# Mutating a nanobody against a Glomeraceae HMG box protein

The surface this nanobody covers is mostly helical, with a hydrophobic patch of tyrosine, tryptophan and valine beside a charged stretch of lysine, arginine and aspartate. It belongs to an HMG box domain-containing protein from Glomeraceae. All structures and effects on binding described here are computed predictions, not laboratory measurements.

Target sequence: MDFSQEVEEIRQDIANGPPLFPPPINDPNDITLRFKQKTCRRKKCITGYGLLKFFILNQTRARNNLVINKIARDLWVTTTRHNRMAYINLSNQINNIRLEKFGI

Starting nanobody: QVQLVESGGGSVQAGGSLRLSCAASGSTSSLDAMAWFRQAPGKGREGVAVIDTIPFLSDAVKGRFTISQDNAKNTLYLQMNSLKPEDTAMYYCAAYSKSSDYDSDDLSDLFDYWGQGTQVTVSS

In silico complex, binder last:
Amino acid sequence: MDFSQEVEEIRQDIANGPPLFPPPINDPNDITLRFKQKTCRRKKCITGYGLLKFFILNQTRARNNLVINKIARDLWVTTTRHNRMAYINLSNQINNIRLEKFGI
Amino acid sequence: QVQLVESGGGSVQAGGSLRLSCAASGSTSSLDAMAWFRQAPGKGREGVAVIDTIPFLSDAVKGRFTISQDNAKNTLYLQMNSLKPEDTAMYYCAAYSKSSDYDSDDLSDLFDYWGQGTQVTVSS
């Protein structure tokens, strides 16, 4: 199965939904509250790329990780450095909140 | 294991054209996508184009560059037209495995295999 039809459907969902660039939610406290996670000491810290995948999962019908990975990779590779840095900076803020609230 | 070898780089005047090739060998049936990246002196590596089922190009090269594949020969191409001095860079071929699930902000970590690069120099 090549997932081409599902990829196209999800790309259409993205086109019809909130833009992914800039990040659709830009308050790191709001994101942290909505998606409770353990501290960075015991789990991998959130990356900007991981945050992009998270928004694809939450704003589209996508439920297949392979589809999400294809779309996120293509977007991350071809978008601007400015857009990538917006995601990276936001993920760093989220990680700092998680460390502060759950300790080091 | 996949090996990638780029060719077709060189020097050209602004407005000219070049066609880059990337020959893939080894376990190529395991690949999901291939891409071109570039890195100019003193700058970070940037994505130029990626192709899996359909092509995607960066805004910087849309309308000037075309990415394509010859599946029978396991070869990736980048047709570069209307070249500008700012296109001067080392160009790298990269490939992404079907089984990969990477999570990194670094573009070079998101692809499993990389070529050694081919230099493109565009003079005014």

Numbering is sequential along each chain and follows no antibody scheme. At the start, binder Asp32 in CDR1 forms salt bridges with target Lys70 and Arg73. CDR2 lies against target Arg11, Arg73 and Asp74, while CDR3 covers the target's hydrophobic patch of Tyr49, Trp76 and Val77. Each design is made from the running best, initially this nanobody, and its mutations are kept only if the prediction improves.

## Design 1: D105V

Binder Asp105 in CDR3 rests against target Thr47 and Ile88 and hydrogen bonds to the backbone of Gly48 and Tyr49. With valine there, predicted affinity is about the same.

The pose shifts, and Val105 meets target Arg81 and Met85, with a backbone hydrogen bond to Arg84. New contacts may offset the lost ones.

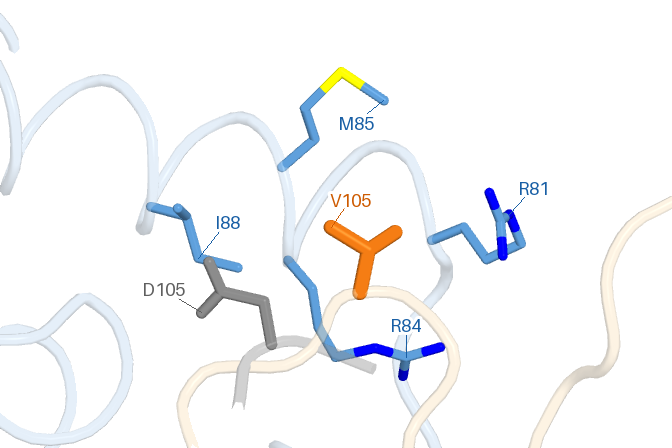
D105V near target Arg81, Arg84, Met85 and Ile88 (blue), with the old side chain gray, the new one orange and the old binder overlaid on the new pose. Each close-up shows one of several predicted models, with close polar atoms joined by dashes; the discussion ignores those that don't recur across predictions.

## Design 2: D52N/L107F

Binder Asp52 in CDR2 forms a salt bridge with target Arg73 but sits near the like charge of Asp74. Binder Leu107 in CDR3 touches target Trp76, Val77 and Arg84. The double mutation is computed to be neutral.

Asn52 hydrogen bonds to target Asp74, and Phe107 keeps leucine's partners. Removing the charge plausibly gives up an attraction and a repulsion together.

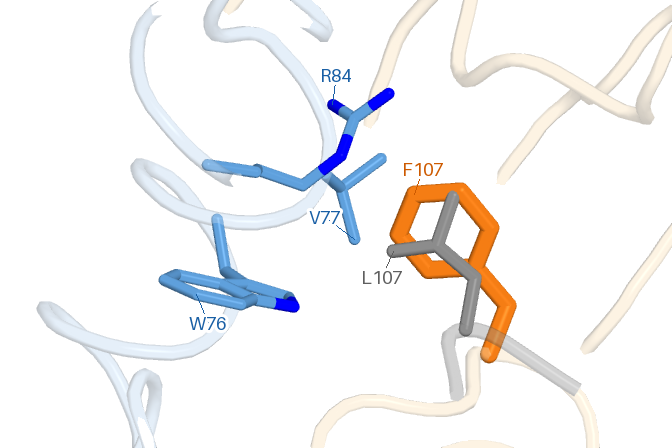
L107F with target Trp76, Val77 and Arg84.

## Design 3: D59Y/Y102S

Binder Asp59 in CDR2 only grazes target Thr78, while Tyr102 in CDR3 has a backbone hydrogen bond to target Lys53. Together, these mutations are predicted to impair binding.

Tyr59 stays peripheral and Ser102 loses the hydrogen bond, although binder Asp103 gains a salt bridge to target Lys53. A rearranged CDR3 may be the cost, but either mutation could be responsible.

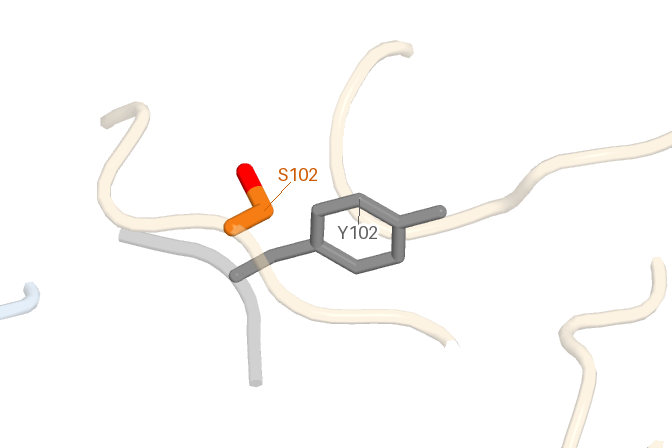
Y102S, with no target residue near enough to be drawn.

## Design 4: D52W/L107Y

Aromatic rings replace binder Asp52, which pairs with target Arg73, and binder Leu107, which lies on target Trp76, Val77 and Arg84. Predicted affinity is lower.

Trp52 reaches target Phe3, Val7, Val67 and Lys70, but the salt bridge is gone, and Tyr107 retains only Val77. Binder Leu110 and Phe111 also lose contacts, suggesting that the added bulk seats CDR3 less well.

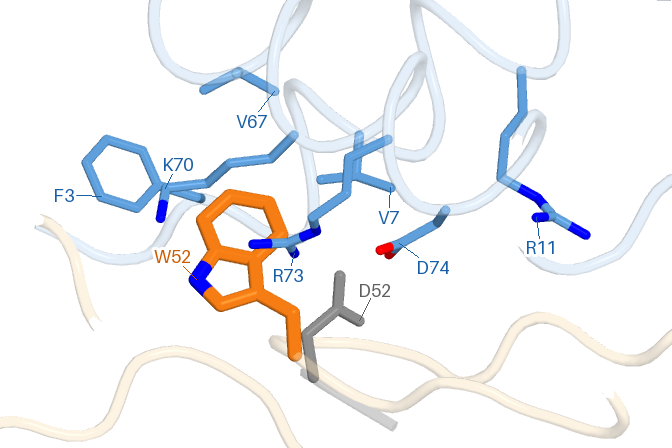
D52W among target Phe3, Val7, Val67, Lys70, Arg73 and Asp74.

## Design 5: A33G/S58D

Binder Ala33 in CDR1 and Ser58 in CDR2 make marginal contact with target Arg73 and Thr78, respectively. Mutating both is expected to leave affinity essentially unchanged.

In a shifted pose, Gly33 has no stable partner and Asp58 just reaches target Arg81. Binder Phe56 trades target Arg11 and Asp74 for Thr78, so contacts seem to be redistributed without net benefit.

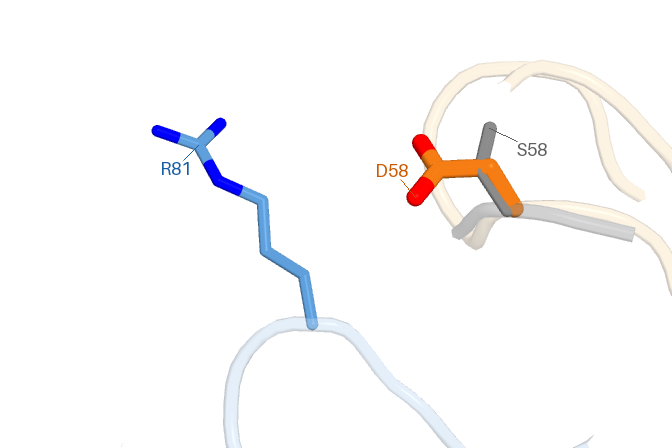
S58D near target Arg81, with the old binder overlaid on the new pose.

## Design 6: F111D

Binder Phe111 in CDR3 lies against target Arg73 and Val77. Aspartate in its place is predicted to destabilize the complex.

Asp111 finds no lasting contact, the pose moves, and binder Leu110 leaves target Tyr49. The ring probably supplies nonpolar packing that a short carboxylate cannot replace, even with an arginine nearby.

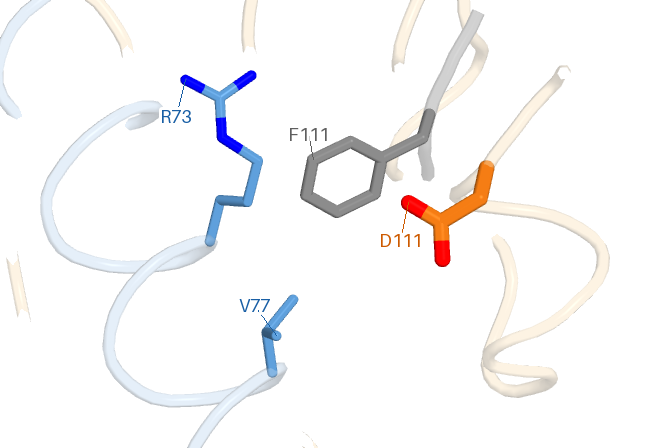
F111D with target Arg73 and Val77.

## Design 7: D105G

Glycine removes the side chain of binder Asp105, which contacts target Thr47, Ile88 and the backbone of Gly48 and Tyr49. Predicted binding hardly changes.

As with valine, the pose shifts and position 105 makes a backbone hydrogen bond to target Arg84. Binder Ile54 picks up target Phe3, Ser4 and Val7, which may compensate. The starting nanobody remains the running best.

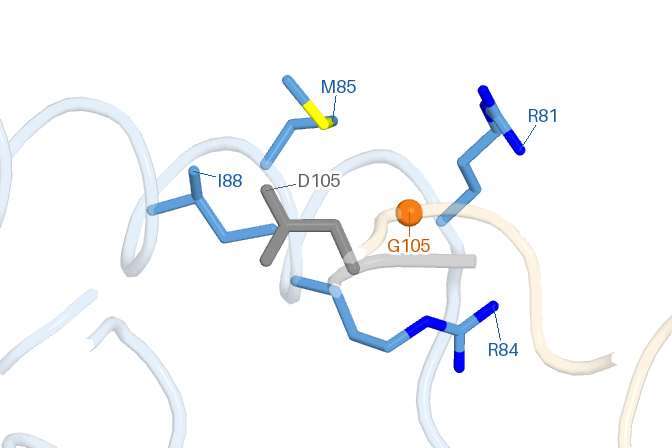
D105G near target Arg81, Arg84, Met85 and Ile88, with the old binder overlaid on the new pose.

## Design 8: F56Y/L110F

Binder Phe56 in CDR2 touches target Arg11 and Asp74, and Leu110 in CDR3 touches target Tyr49 and Trp76. The pair is predicted to improve binding and gives a new running best.

Tyr56 extends its contacts to target Leu75 and Thr78, while Phe110 keeps leucine's aromatic partners. Binder Ile54 also engages target Ser4, Val7 and Lys70. Broader CDR2 coverage and ring-to-ring packing could both help, and their shares cannot be separated.

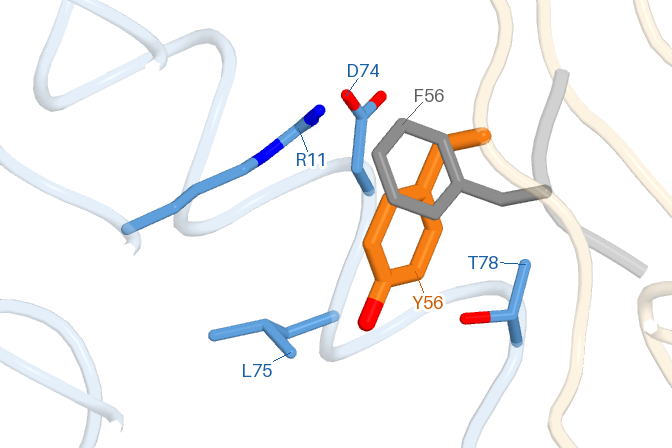
F56Y with target Arg11, Asp74, Leu75 and Thr78.

## Design 9: A33D/D105H

Binder Ala33 brushes target Arg73. Binder Asp105 now touches target Thr47, Trp76 and Ile88 while hydrogen bonding to the backbone of Gly48 and Tyr49. This combination is computed to be strongly unfavorable.

No reliable binding pose emerges, so contacts cannot explain the result. Other replacements at both positions are tolerated in earlier designs, which cautions against calling either original residue essential.

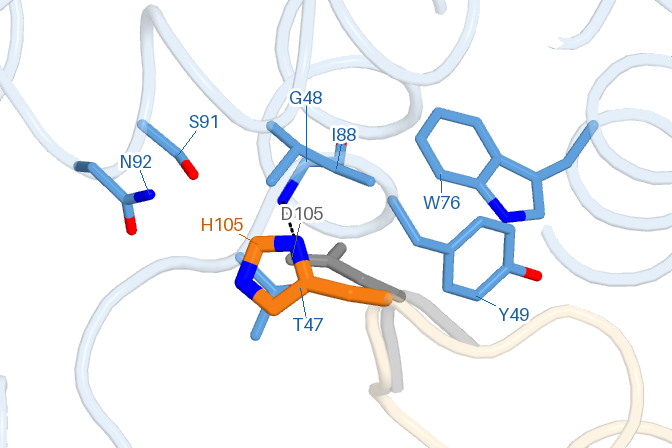
D105H with target Thr47, Gly48, Tyr49, Trp76 and Ile88.

## Design 10: F110G

Binder Phe110 sits against target Tyr49 and Trp76. Cutting it back to glycine is expected to reduce affinity sharply.

Gly110 has only a faint contact with target Arg73. The likely cause is lost cover over the aromatic patch, which leucine and phenylalanine both provide, perhaps compounded by a more flexible loop.

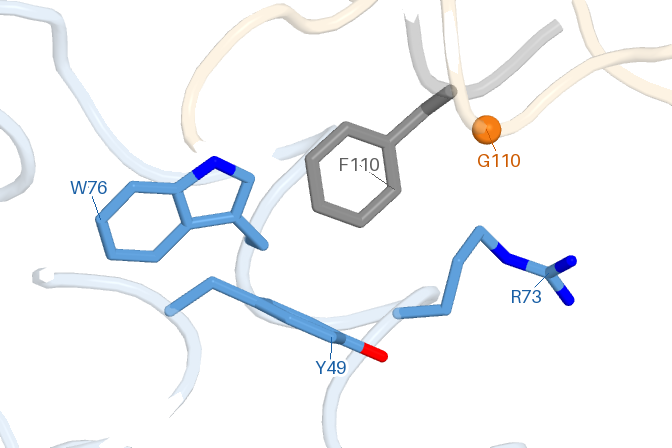
F110G with target Tyr49, Arg73 and Trp76.

## Design 11: Y56N/S58N

Binder Tyr56 spans target Arg11, Asp74, Leu75 and Thr78, and binder Ser58 also touches that threonine. With asparagine at both positions, predicted affinity is lower.

Asn56 hydrogen bonds to target Arg11, Thr78 and the Asp74 backbone, and binder Asn58 to the target's Thr78 backbone. Such bonds compete with water and may not repay the packing of a longer side chain, though neither mutation is tested alone.

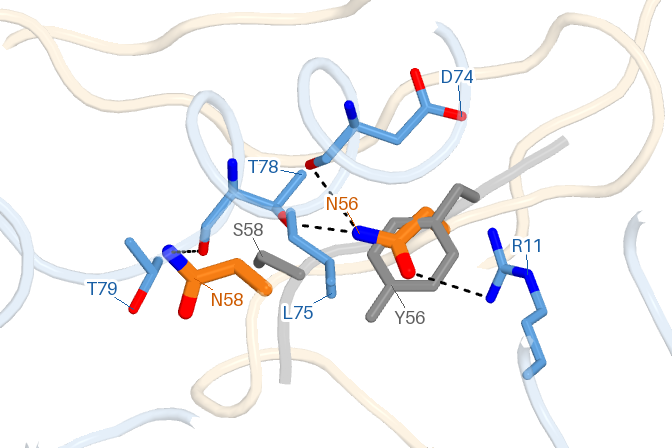
Y56N/S58N with target Arg11, Asp74, Leu75, Thr78 and Thr79.

## Design 12: I54L

Binder Ile54 in CDR2 contacts target Ser4, Val7 and Lys70, with a backbone hydrogen bond to the lysine. Leucine makes no appreciable difference to predicted binding.

Leu54 keeps all these interactions, suggesting that side-chain branching matters little here.

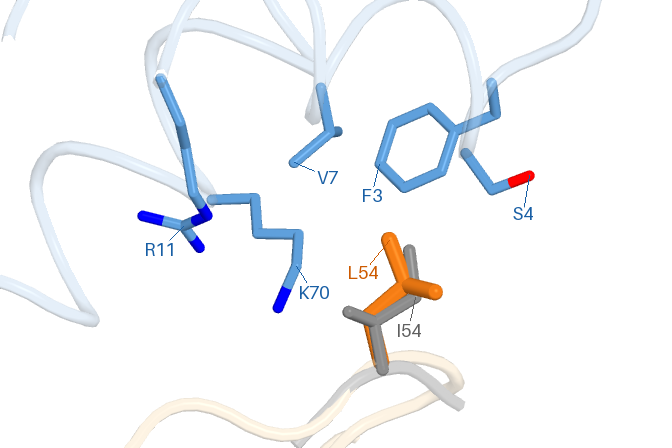
I54L with target Phe3, Ser4, Val7, Arg11 and Lys70.

## Design 13: D101W/L107P

Binder Asp101 in CDR3 has no stable partner in the running best, while Leu107 lies on target Trp76, Val77 and Arg84. These mutations are predicted to stabilize the complex, and both are carried forward.

Trp101 only skims target Asn69, and Pro107 keeps leucine's partners. Binder Asp32 regains the salt bridge to target Lys70 lost in design 8. Proline may stiffen the loop, or shedding an unpaired charge may help, but the local contacts do not settle it.

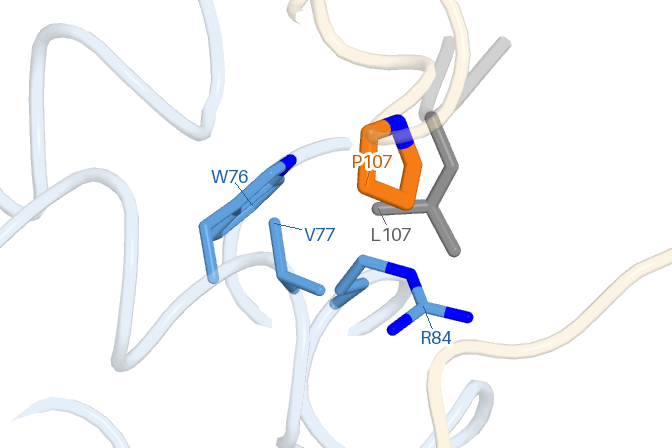
L107P with target Trp76, Val77 and Arg84.

## Design 14: Y56K/W101Y

Binder Tyr56 now rests on target Asp74 and Leu75, and binder Trp101 lies at the edge of target Asn69. Predicted affinity stays level after the double mutation, so neither change is kept.

Lys56 lies against target Asp74 and Thr78, while Tyr101 grazes target Lys53. Lysine's long chain and positive charge may stand in for the ring beside the aspartate.

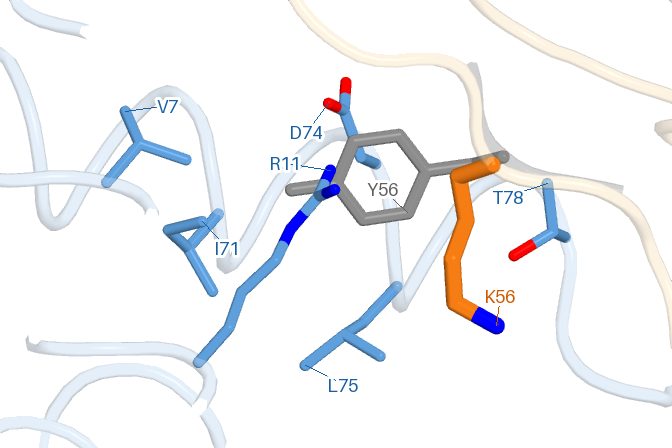
Y56K with target Arg11, Asp74, Leu75 and Thr78.

## Design 15: Y96Q

Binder Tyr96 in CDR3 leans on target Arg73. Glutamine is expected to enhance affinity, and this design becomes the running best.

Gln96 hydrogen bonds to that arginine, and binder Ala33 and Asp52 now pack against it too. Binder Asp52 also loses its close approach to target Asp74. The smaller amide probably offers the arginine a polar partner while letting its neighbors settle around it.

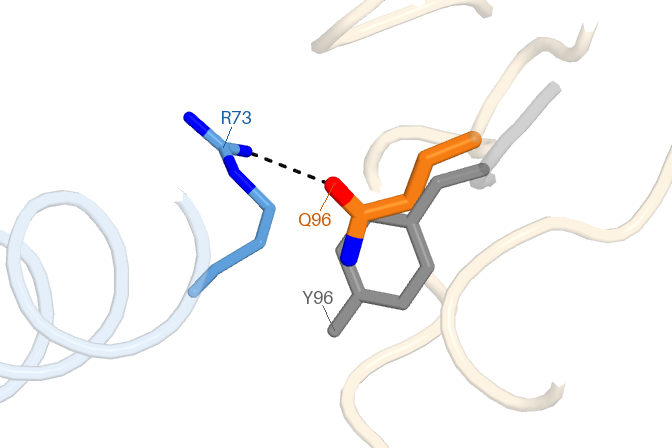
Y96Q with target Arg73.

## Design 16: L57Y/Y102V

Binder Leu57 in CDR2 and Tyr102 in CDR3 make only glancing contact with target Thr78 and Tyr49, respectively. The pair is computed to be neutral and is not kept.

Tyr57 and Val102 remain just as peripheral, which probably explains the lack of effect.

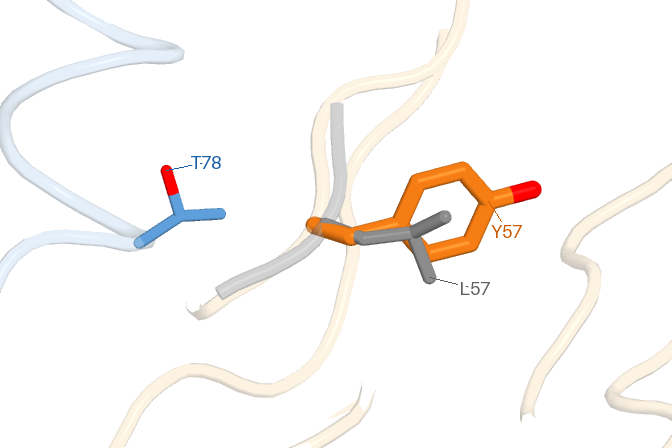
L57Y with target Thr78.

## The overall best design

Design 15, carrying F56Y/Y96Q/D101W/L107P/L110F, is the overall best. It is predicted to bind far better than the starting nanobody, and its interface is modelled with confidence.

Final sequence: QVQLVESGGGSVQAGGSLRLSCAASGSTSSLDAMAWFRQAPGKGREGVAVIDTIPYLSDAVKGRFTISQDNAKNTLYLQMNSLKPEDTAMYYCAAQSKSSWYDSDDPSDFFDYWGQGTQVTVSS

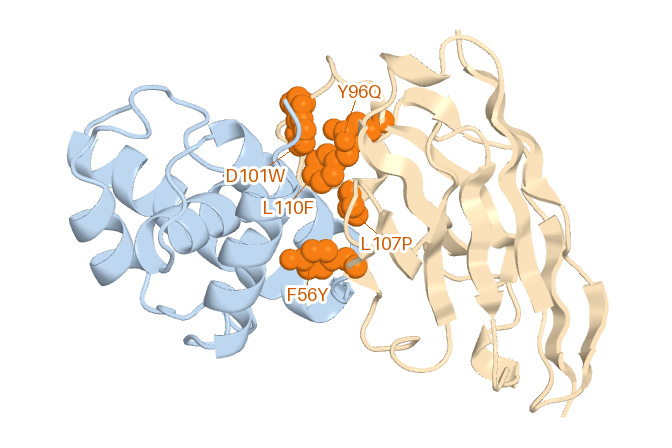
The final complex, with the target pale blue, the binder pale orange and the side chains that differ from the start as orange spheres.

## What this target wants from a binder

The predictions favor nonpolar cover over target Tyr49, Trp76 and Val77, supplied by binder Pro107, Phe110 and Phe111 with help from framework Phe37. Single mutations make the clearest case for substantial hydrophobic side chains at positions 110 and 111.

Around target Lys70 and Arg73, they favor polar partners: binder Asp32 and Asp52 for salt bridges, and Gln96 for a hydrogen bond to the arginine. Asparagine also appears acceptable at 52. Elsewhere in CDR2, position 54 suits isoleucine or leucine, and 56 seems to suit a ring or long side chain against target Asp74. Binder position 105 tolerates valine or glycine, though the pose shifts.

The predictions argue against glycine at binder position 110 and aspartate at 111. They also disfavor the pairs D52W/L107Y, D59Y/Y102S, Y56N/S58N and especially A33D/D105H, although the individual mutations in those pairs remain untested.